Editing a nanobody against a Micrococcales transferase

Target, a transferase from Micrococcales (possibly a single domain of it): MPQRRRGKVEFENERGELVRYLEHENGGGFVSPQAHVPADAVVARGAFVEAGAVMAPGSRLGVGSWLDSGAVLGVGAEVRGSVHVGPGVRVGDGARIGSRVKIGANAVIAAGVRIPDDERIDDGARVDQESFTTAA

Starting nanobody: QVQLQESGGGLVQPGGSLRLSCAASGDIFDVMLMGWYRQSPGKQRELVATIDHDGIKYHVYSVKGRFTISRENAKNAWYLQMNSLKPEDTGVYYCHAMSEDDGESWGQGTQVTVSS

Co-folded model of the target and the binder:
Amino acid sequence: MPQRRRGKVEFENERGELVRYLEHENGGGFVSPQAHVPADAVVARGAFVEAGAVMAPGSRLGVGSWLDSGAVLGVGAEVRGSVHVGPGVRVGDGARIGSRVKIGANAVIAAGVRIPDDERIDDGARVDQESFTTAA
Amino acid sequence: QVQLQESGGGLVQPGGSLRLSCAASGDIFDVMLMGWYRQSPGKQRELVATIDHDGIKYHVYSVKGRFTISRENAKNAWYLQMNSLKPEDTGVYYCHAMSEDDGESWGQGTQVTVSS
């Protein structure tokens, strides 16, 4: 039972800097005090929500996933495991992001889009459902 | 099922180093997060470090500059390099793996004792 106490948890990031998080009750993941995450959003264990990031109601961030600085998950958006949602990314309402996906900085994922497992989305990309149905 | 086996523990003097290894076998494709935990006598098991599928590392601040988690994908192995060991690092160290659906696997643990 890692970090069962509520309150601040302190980590050293890959740059050696101290980063503080609060353990999120719904899922047990780690949320920056400067992030905006409502109680009904799920932040799974081992997931991290960085400063300035926003999770809308009903959204979910899966095991080991990383919602980077300033990124936004829309209402009911669902992110699976080991996903990196890059800085400033906007994920539209109801979008479904598969496992091990990497989303580059400032990309925009349209509402309802389903991104398959293992995809890589370039920085600044604007992604709609046609992006994957034609690529299949 | 993922099977985990730790090795590399032992008795060491303060200031010494140890390198813990965790070998994984079985259905390792679904492993999304790897970590090391420790349990001191009379205390609850606590997180020490994690490494994700992409190699992004997190260490609890109390081990800053002393411990480093790493991963060797070709060998399905994780490591914890522990330097500048202190008596308070004494405990049983467990490797840990999590699947996407919150499934967990634990090793049996390896004893680390830091004593003069």
């Amino acid at each position: 039972m890692p970090q069962r106490r509520r309150g601040k948890v302190e980590f050293e990031n890959e740059r050696g800097e101290l980063v503080r998080y609060l353990e999120h009750e719904n899922g047990g993941g780690f949320v920056s005090p400067q992030a905006h995450v409502p109680a009904d959003a799920v932040v799974a264990r081992g997931a991290f929500v960085e400063a300035g990031a926003v999770m809308a109601p009903g959204s979910r961030l899966g095991v080991g996933s990383w919602l980077d600085s300033g990124a936004v998950l829309g209402v009911g958006a669902e992110v699976r495991g080991s996903v990196h949602v890059g800085p400033g990314v906007r994920v539209g309402d109801g979008a479904r992001i598969g496992s091990r996906v990497k989303i580059g900085a400032n990309a925009v994922i349209a509402a309802g889009v389903r991104i398959p497992d293992d995809e890589r989305i370039d920085d600044g990309a604007r992604v709609d459902q046609e992006s994957f149905t034609t690529a299949a | 099922q993922v099977q985990l086996q730790e090795s590399g523990g032992g008795l060491v003097q303060p200031g010494g180093s140890l390198r813990l290894s965790c070998a994984a076998s079985g259905d390792i494709f679904d492993v999304m997060l790897m970590g090391w935990y420790r349990q001191s006598p009379g205390k609850q098991r606590e997180l020490v470090a994690t490494i994700d599928h992409d190699g992004i590392k997190y260490h609890v601040y109390s081990v800053k500059g002393r411990f480093t988690i790493s991963r060797e994908n070709a060998k399905n192995a994780w490591y914890l390099q522990m330097n500048s060991l202190k008596p308070e690092d004494t405990g049983v160290y467990y490797c840990h793996a999590m699947s996407e659906d919150d499934g967990e696997s634990w090793g049996q643990g390896t004893q680390v004792t830091v004593s003069s």

The site combined target strands bearing Phe11, Glu12 and Tyr21 with loops bearing Arg45, Phe48, Glu50, Trp66, Arg80, Ser82 and Arg100. The nanobody, numbered sequentially rather than by an antibody convention, met it with all three CDRs and part of its framework. Structures and binding effects alike were computed, not measured, and are best read as plausible estimates. Each trial edited the nanobody and was compared with the reference, the best design up to that point.

1. Ile56 to Arg, in CDR2, was predicted to improve binding greatly. Isoleucine had only grazed target Glu14, whereas arginine formed a salt bridge with it and lay against target Trp66. A long, positive side chain probably suited this pairing of an acid and an aromatic ring. The edit entered the reference.

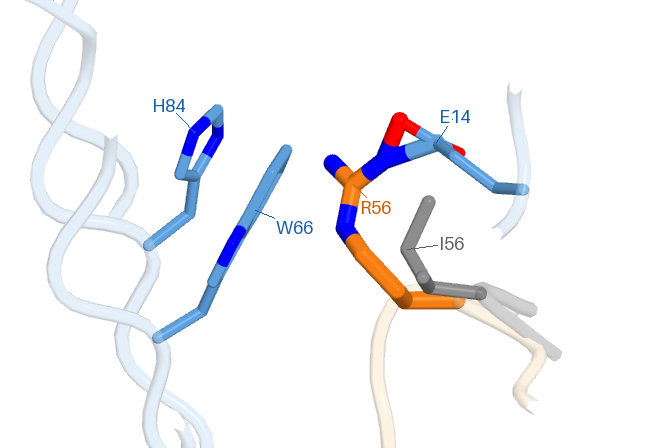
Ile56 to Arg near target Glu14, Trp66 and His84, with the old side chain gray, the new one orange and target residues blue. Each close-up shows one of several predicted models, with close polar atoms joined by dashes; some don't hold up in repeat predictions, and the text doesn't count them.

2. Arg56 to Thr was computed to be strongly unfavorable. The salt bridge and the contact with target Trp66 disappeared, leaving a faint touch on target Glu14. Like isoleucine, threonine presumably lacked the reach and charge needed here, and Arg56 stayed.

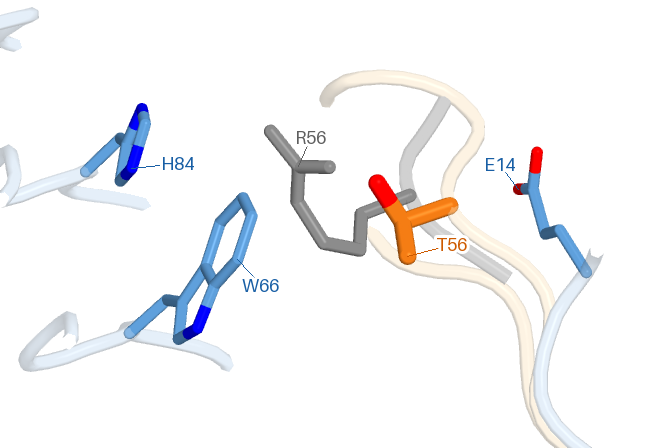
Arg56 to Thr beside target Glu14, Trp66 and His84.

3. Asp54 to Ser, also in CDR2, left predicted binding about the same. Aspartate had paired with target Lys102, while serine merely brushed target Ser82. That salt bridge apparently contributed little, but the reference kept Asp54.

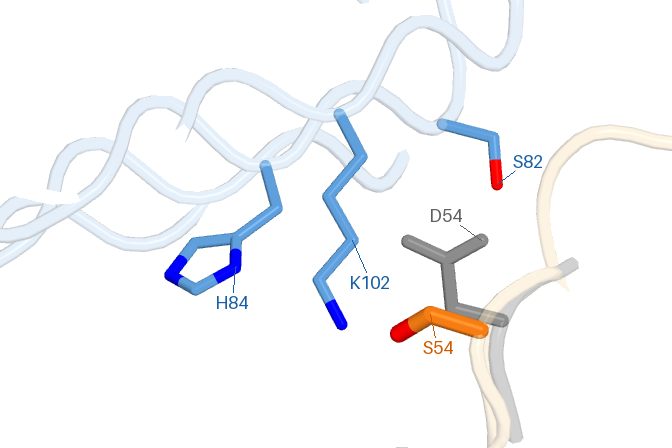
Asp54 to Ser among target Ser82, His84 and Lys102.

4. The CDR2 edit Asp52 to Asn was computed to be favorable. Aspartate had scarcely reached target Gly64 and Ser82; asparagine settled against Gly64 and hydrogen-bonded to its backbone. An amide can donate a hydrogen bond where a carboxylate cannot, which may explain the gain. Asn52 was carried forward.

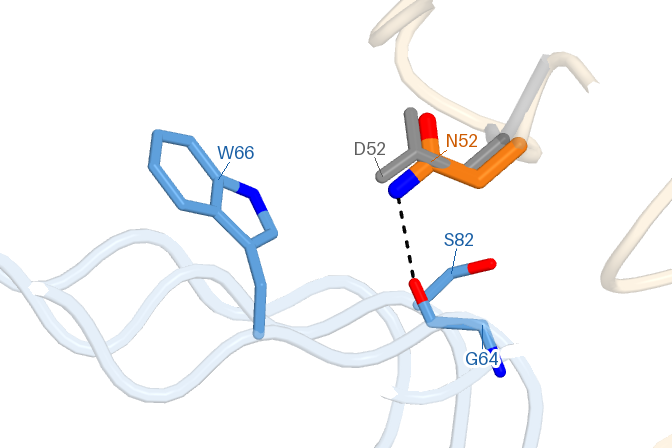
Asp52 to Asn with target Gly64, Trp66 and Ser82.

5. Together, His59 to Tyr in CDR2 and Glu104 to Gln in CDR3 were predicted to impair binding severely. Tyr59 kept the backbone hydrogen bond to target Glu12 and added packing there, but Gln104 lost the salt bridge to target Arg45. In the nanobody framework, Val60 left target Phe11, and Tyr61 lost its packing and backbone bond with target Glu10. Disturbed strand pairing may have been the cost. Neither edit was kept.

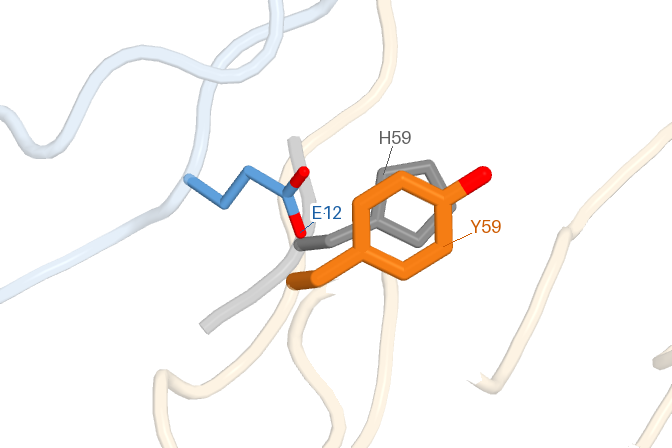
His59 to Tyr next to target Glu12.

6. Reversing a CDR2 charge with Lys57 to Glu was computed to be roughly neutral. A backbone hydrogen bond to target Glu14 was lost, and glutamate made no lasting contact. The side chain seemed to matter little, and Lys57 remained.

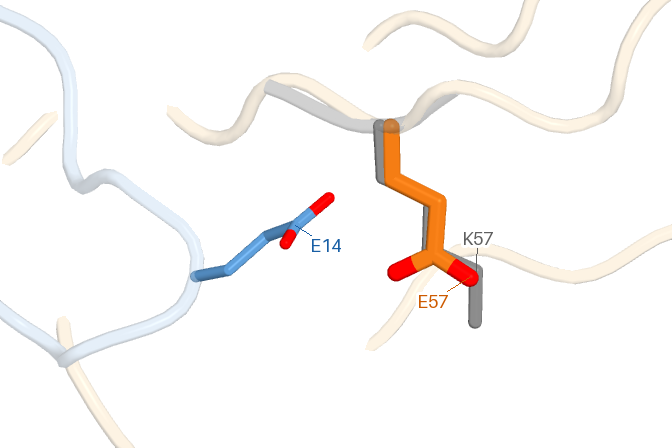
Lys57 to Glu near target Glu14.

7. Asp54 to Leu was predicted to improve binding. In this reference, aspartate only rested against target Lys102, whereas leucine nestled among target Trp66, Ser82, Val83, His84 and Arg100. Nanobody Asn52 also gained contact with target Ser82. Leucine probably filled a hollow that aspartate and serine had left empty, and it joined the reference.

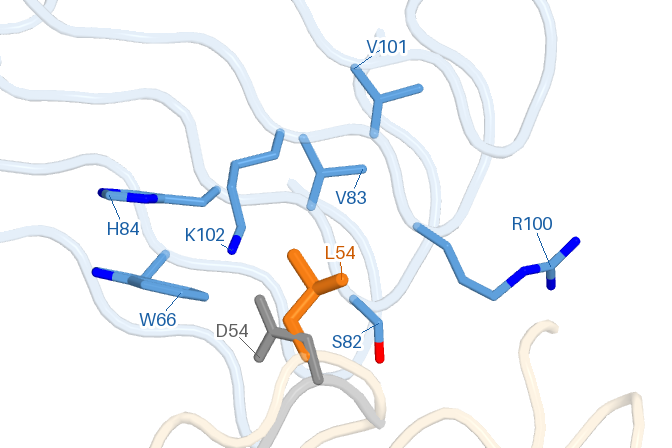
Asp54 to Leu amid target Trp66, Ser82, Val83, His84, Arg100 and Lys102.

8. For Tyr58 to Arg, in CDR2, predicted binding was essentially unchanged. Both residues lay against target Phe11 and Phe48, and arginine replaced a hydrogen bond to target Glu50 with salt bridges to Glu50 and Glu14. The cost of stripping water from charged groups may have offset their attraction. The edit was not adopted.

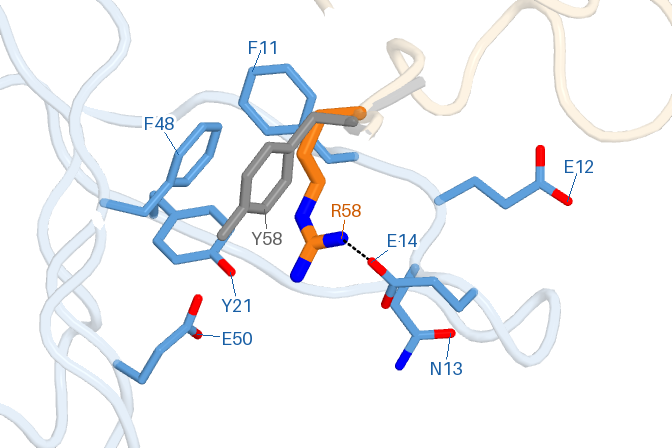
Tyr58 to Arg with target Phe11, Glu14, Phe48 and Glu50.

9. Leu54 to Tyr was computed to be unfavorable. Tyrosine lay along target Arg100, Val101 and Lys102 and hydrogen-bonded to the Arg100 backbone, but gave up target Trp66, Ser82, Val83 and His84. Its ring was probably too large for the hollow, and leucine stayed.

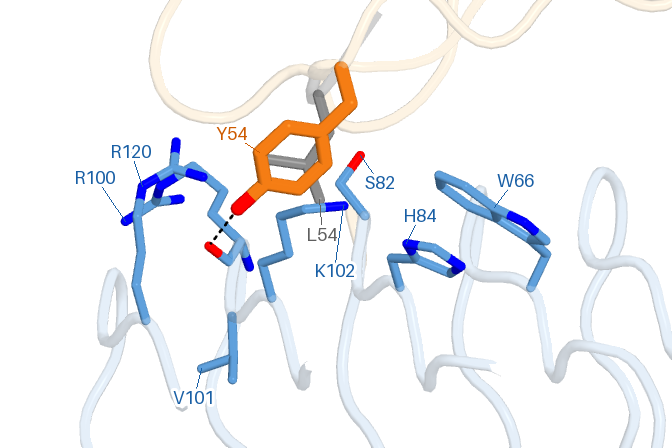
Leu54 to Tyr near target Trp66, Arg100, Val101 and Lys102.

10. Leu54 to Pro was predicted to impair binding. Of leucine's target partners, proline retained only Trp66, and, as in the preceding trial, nanobody Asn52 lost touch with target Ser82. Proline was presumably too short and may have strained the loop. The reference stood.

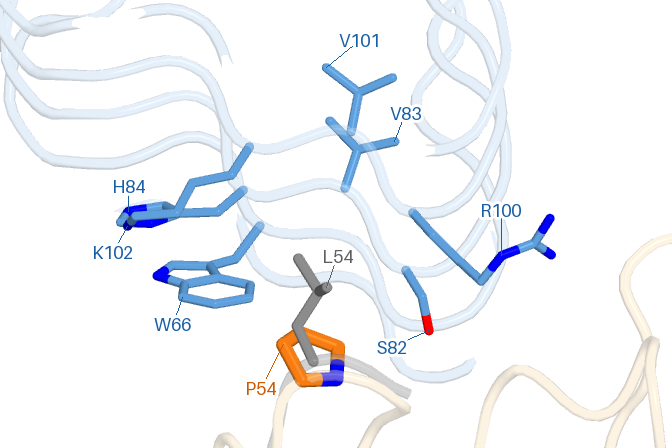
Leu54 to Pro among target Trp66, Ser82, Val83, His84 and Arg100.

11. Combining Met32 to Phe in CDR1 with Asp102 to Asn in CDR3 was computed to be highly unfavorable. Phenylalanine kept target Gly81, Ser82 and Ser99 but lost methionine's contacts with Val63 and Arg100. Nanobody residue 102 lost its backbone hydrogen bond to target Arg45, and nanobody Glu100 its bond to target Gly81. Either the rigid ring or the missing charge could have been responsible; both edits were dropped.

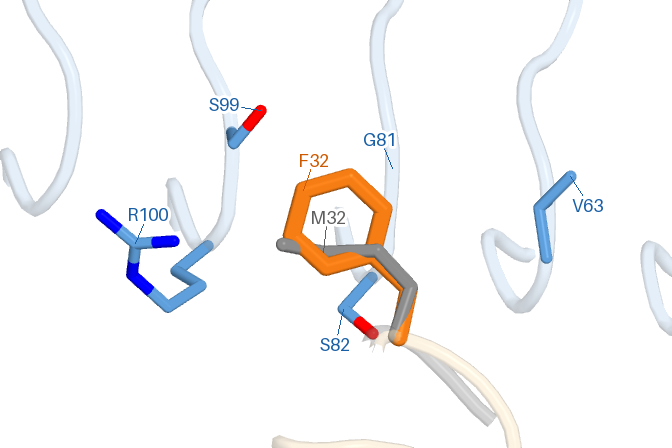
Met32 to Phe with target Val63, Gly81, Ser82, Ser99 and Arg100.

12. His53 to Ala with Tyr58 to Arg, both in CDR2, was predicted to improve binding. Alanine preserved histidine's backbone hydrogen bond to target Ser82 and its contact with target Arg100. Arg58 lay against target Phe11, Tyr21 and Phe48, hydrogen-bonded to Tyr21 and formed a salt bridge with Glu50. Since Arg58 alone had been neutral in trial 8, the gain probably needed Ala53, alone or in combination, although alanine's contacts did not explain why. Both edits entered the reference.

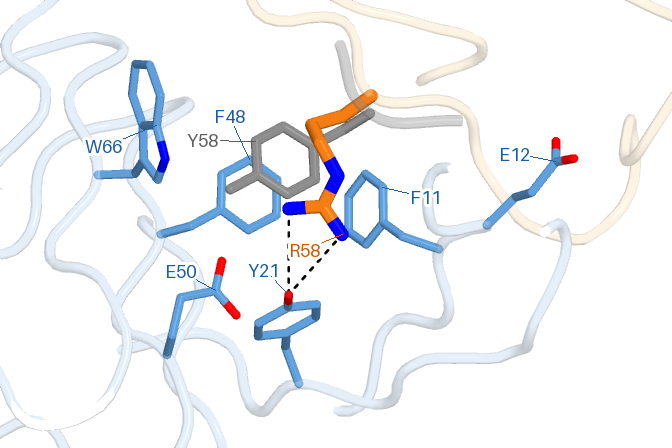
Tyr58 to Arg beside target Phe11, Tyr21, Phe48 and Glu50.

13. Arg58 to His made little difference to predicted binding. Histidine lost target Tyr21 and Glu50 but still rested on Phe11 and Phe48. That packing, shared by tyrosine, arginine and histidine, seemed more important than the salt bridge. Arg58 was retained.

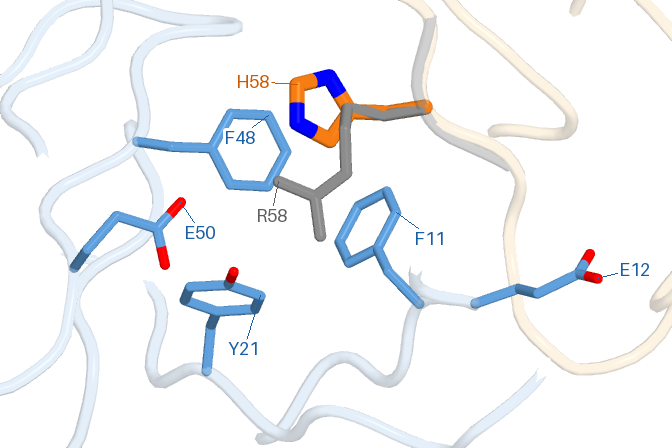
Arg58 to His near target Phe11, Tyr21, Phe48 and Glu50.

14. The pair Met32 to Ala and Arg58 to Leu was predicted to impair binding sharply. Ala32 touched only target Val63, losing Gly81, Ser99 and the backbone bond to Ser82, and nanobody Asn52 lost its packing on target Gly64 and Ser82. Leu58 kept both target phenylalanines but lost Tyr21 and Glu50. As His58 had tolerated similar losses, suspicion fell on Ala32, though it was never tested alone. Neither edit was kept.

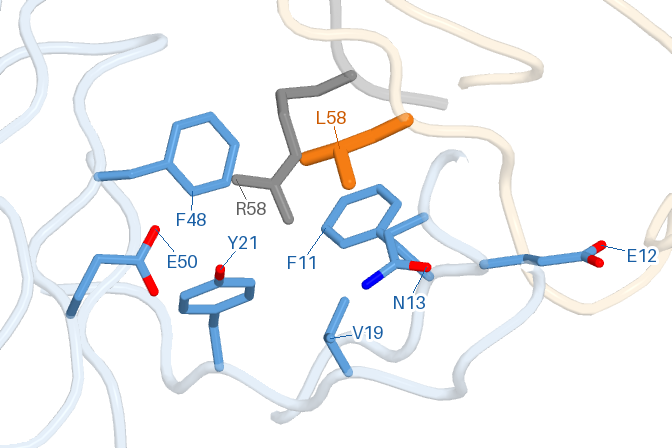
Arg58 to Leu with target Phe11, Asn13, Tyr21, Phe48 and Glu50.

15. In CDR3, Glu100 to Asp with Glu104 to Gln was computed to be about neutral. The shorter acid preserved the salt bridge to target Arg80 and the hydrogen bonds to target Gly81 and Ser99. Gln104 held target Arg45 by a hydrogen bond in place of a salt bridge. The reference did not change.

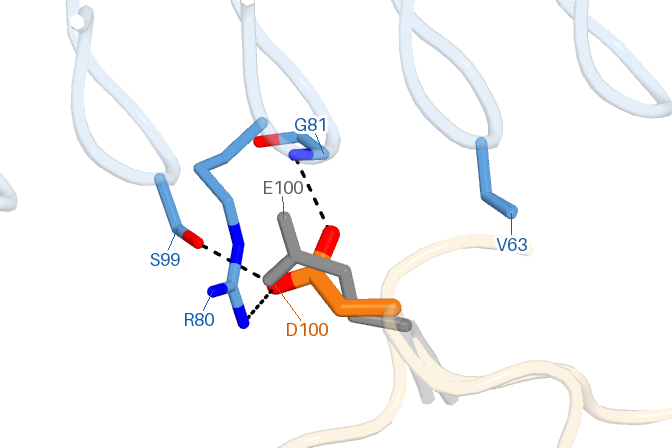
Glu100 to Asp near target Arg80, Gly81 and Ser99.

16. Predicted binding held roughly level when Gly55 to Asp, in CDR2, accompanied Glu104 to Gln. Position 55 made no lasting target contact with either residue, and Gln104 only skimmed target Arg45. Both positions appeared peripheral, and the edits were set aside.

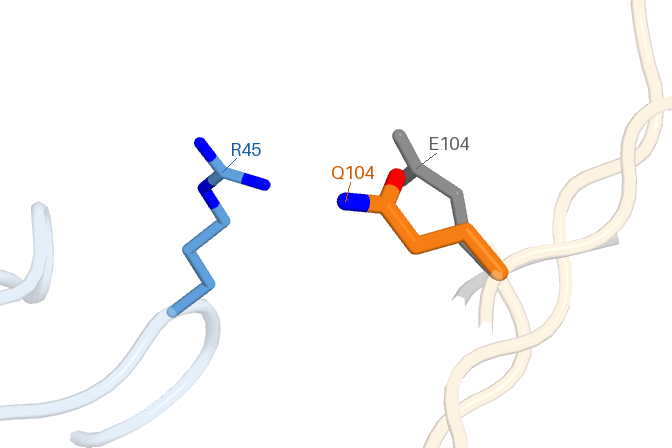
Glu104 to Gln beside target Arg45.

17. Glu104 to Gln alone was computed to have no appreciable effect. The salt bridge to target Arg45 faded to a slight touch and was apparently dispensable. This pointed to His59 to Tyr as the likelier cause of the loss in trial 5, although that trial used an earlier reference. Glu104 stayed.

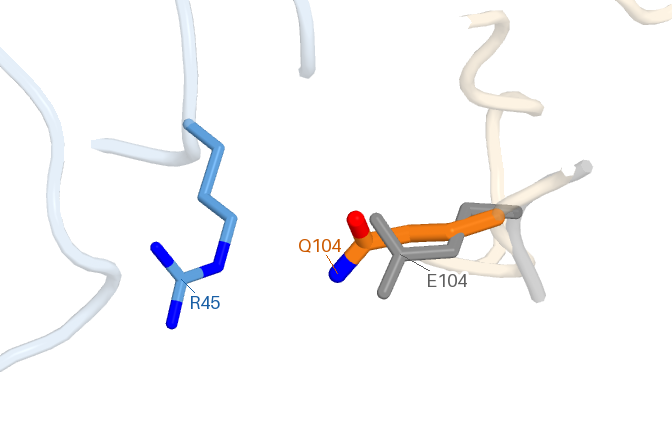
Glu104 to Gln with target Arg45.

The best design came from trial 12 and was predicted to bind far better than the start. It carried Asp52 to Asn, His53 to Ala, Asp54 to Leu, Ile56 to Arg and Tyr58 to Arg, all in CDR2.

Final nanobody: QVQLQESGGGLVQPGGSLRLSCAASGDIFDVMLMGWYRQSPGKQRELVATINALGRKRHVYSVKGRFTISRENAKNAWYLQMNSLKPEDTGVYYCHAMSEDDGESWGQGTQVTVSS

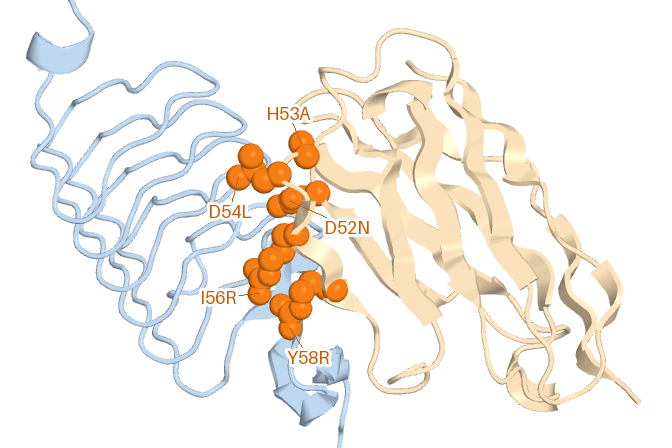
The final complex, with the target pale blue, the nanobody pale orange and side chains that differ from the start as orange spheres.

Against this target, the predictions favored a long, positive side chain at nanobody position 56, lying on target Trp66 within reach of an acid (Glu14 at first, Glu50 in the final model). They favored a medium-sized aliphatic residue at 54 for the hollow beside target Trp66 and Val83, and an amide at 52 for the target Gly64 backbone. Alanine sufficed at 53, while 58 accepted tyrosine, arginine or histidine against target Phe11 and Phe48.

The favored designs also preserved nanobody Met32 against the target loop at Gly81 and Ser82, an acid at nanobody position 100 facing target Arg80, and the backbone pairing of nanobody His59 and Tyr61 with target Glu12 and Glu10. Salt bridges to target Lys102 and Arg45 appeared expendable. The predictions disfavored short, uncharged residues at 56 and tyrosine or proline at 54 and, less certainly because these edits came in pairs, tyrosine at 59 and phenylalanine or alanine at 32.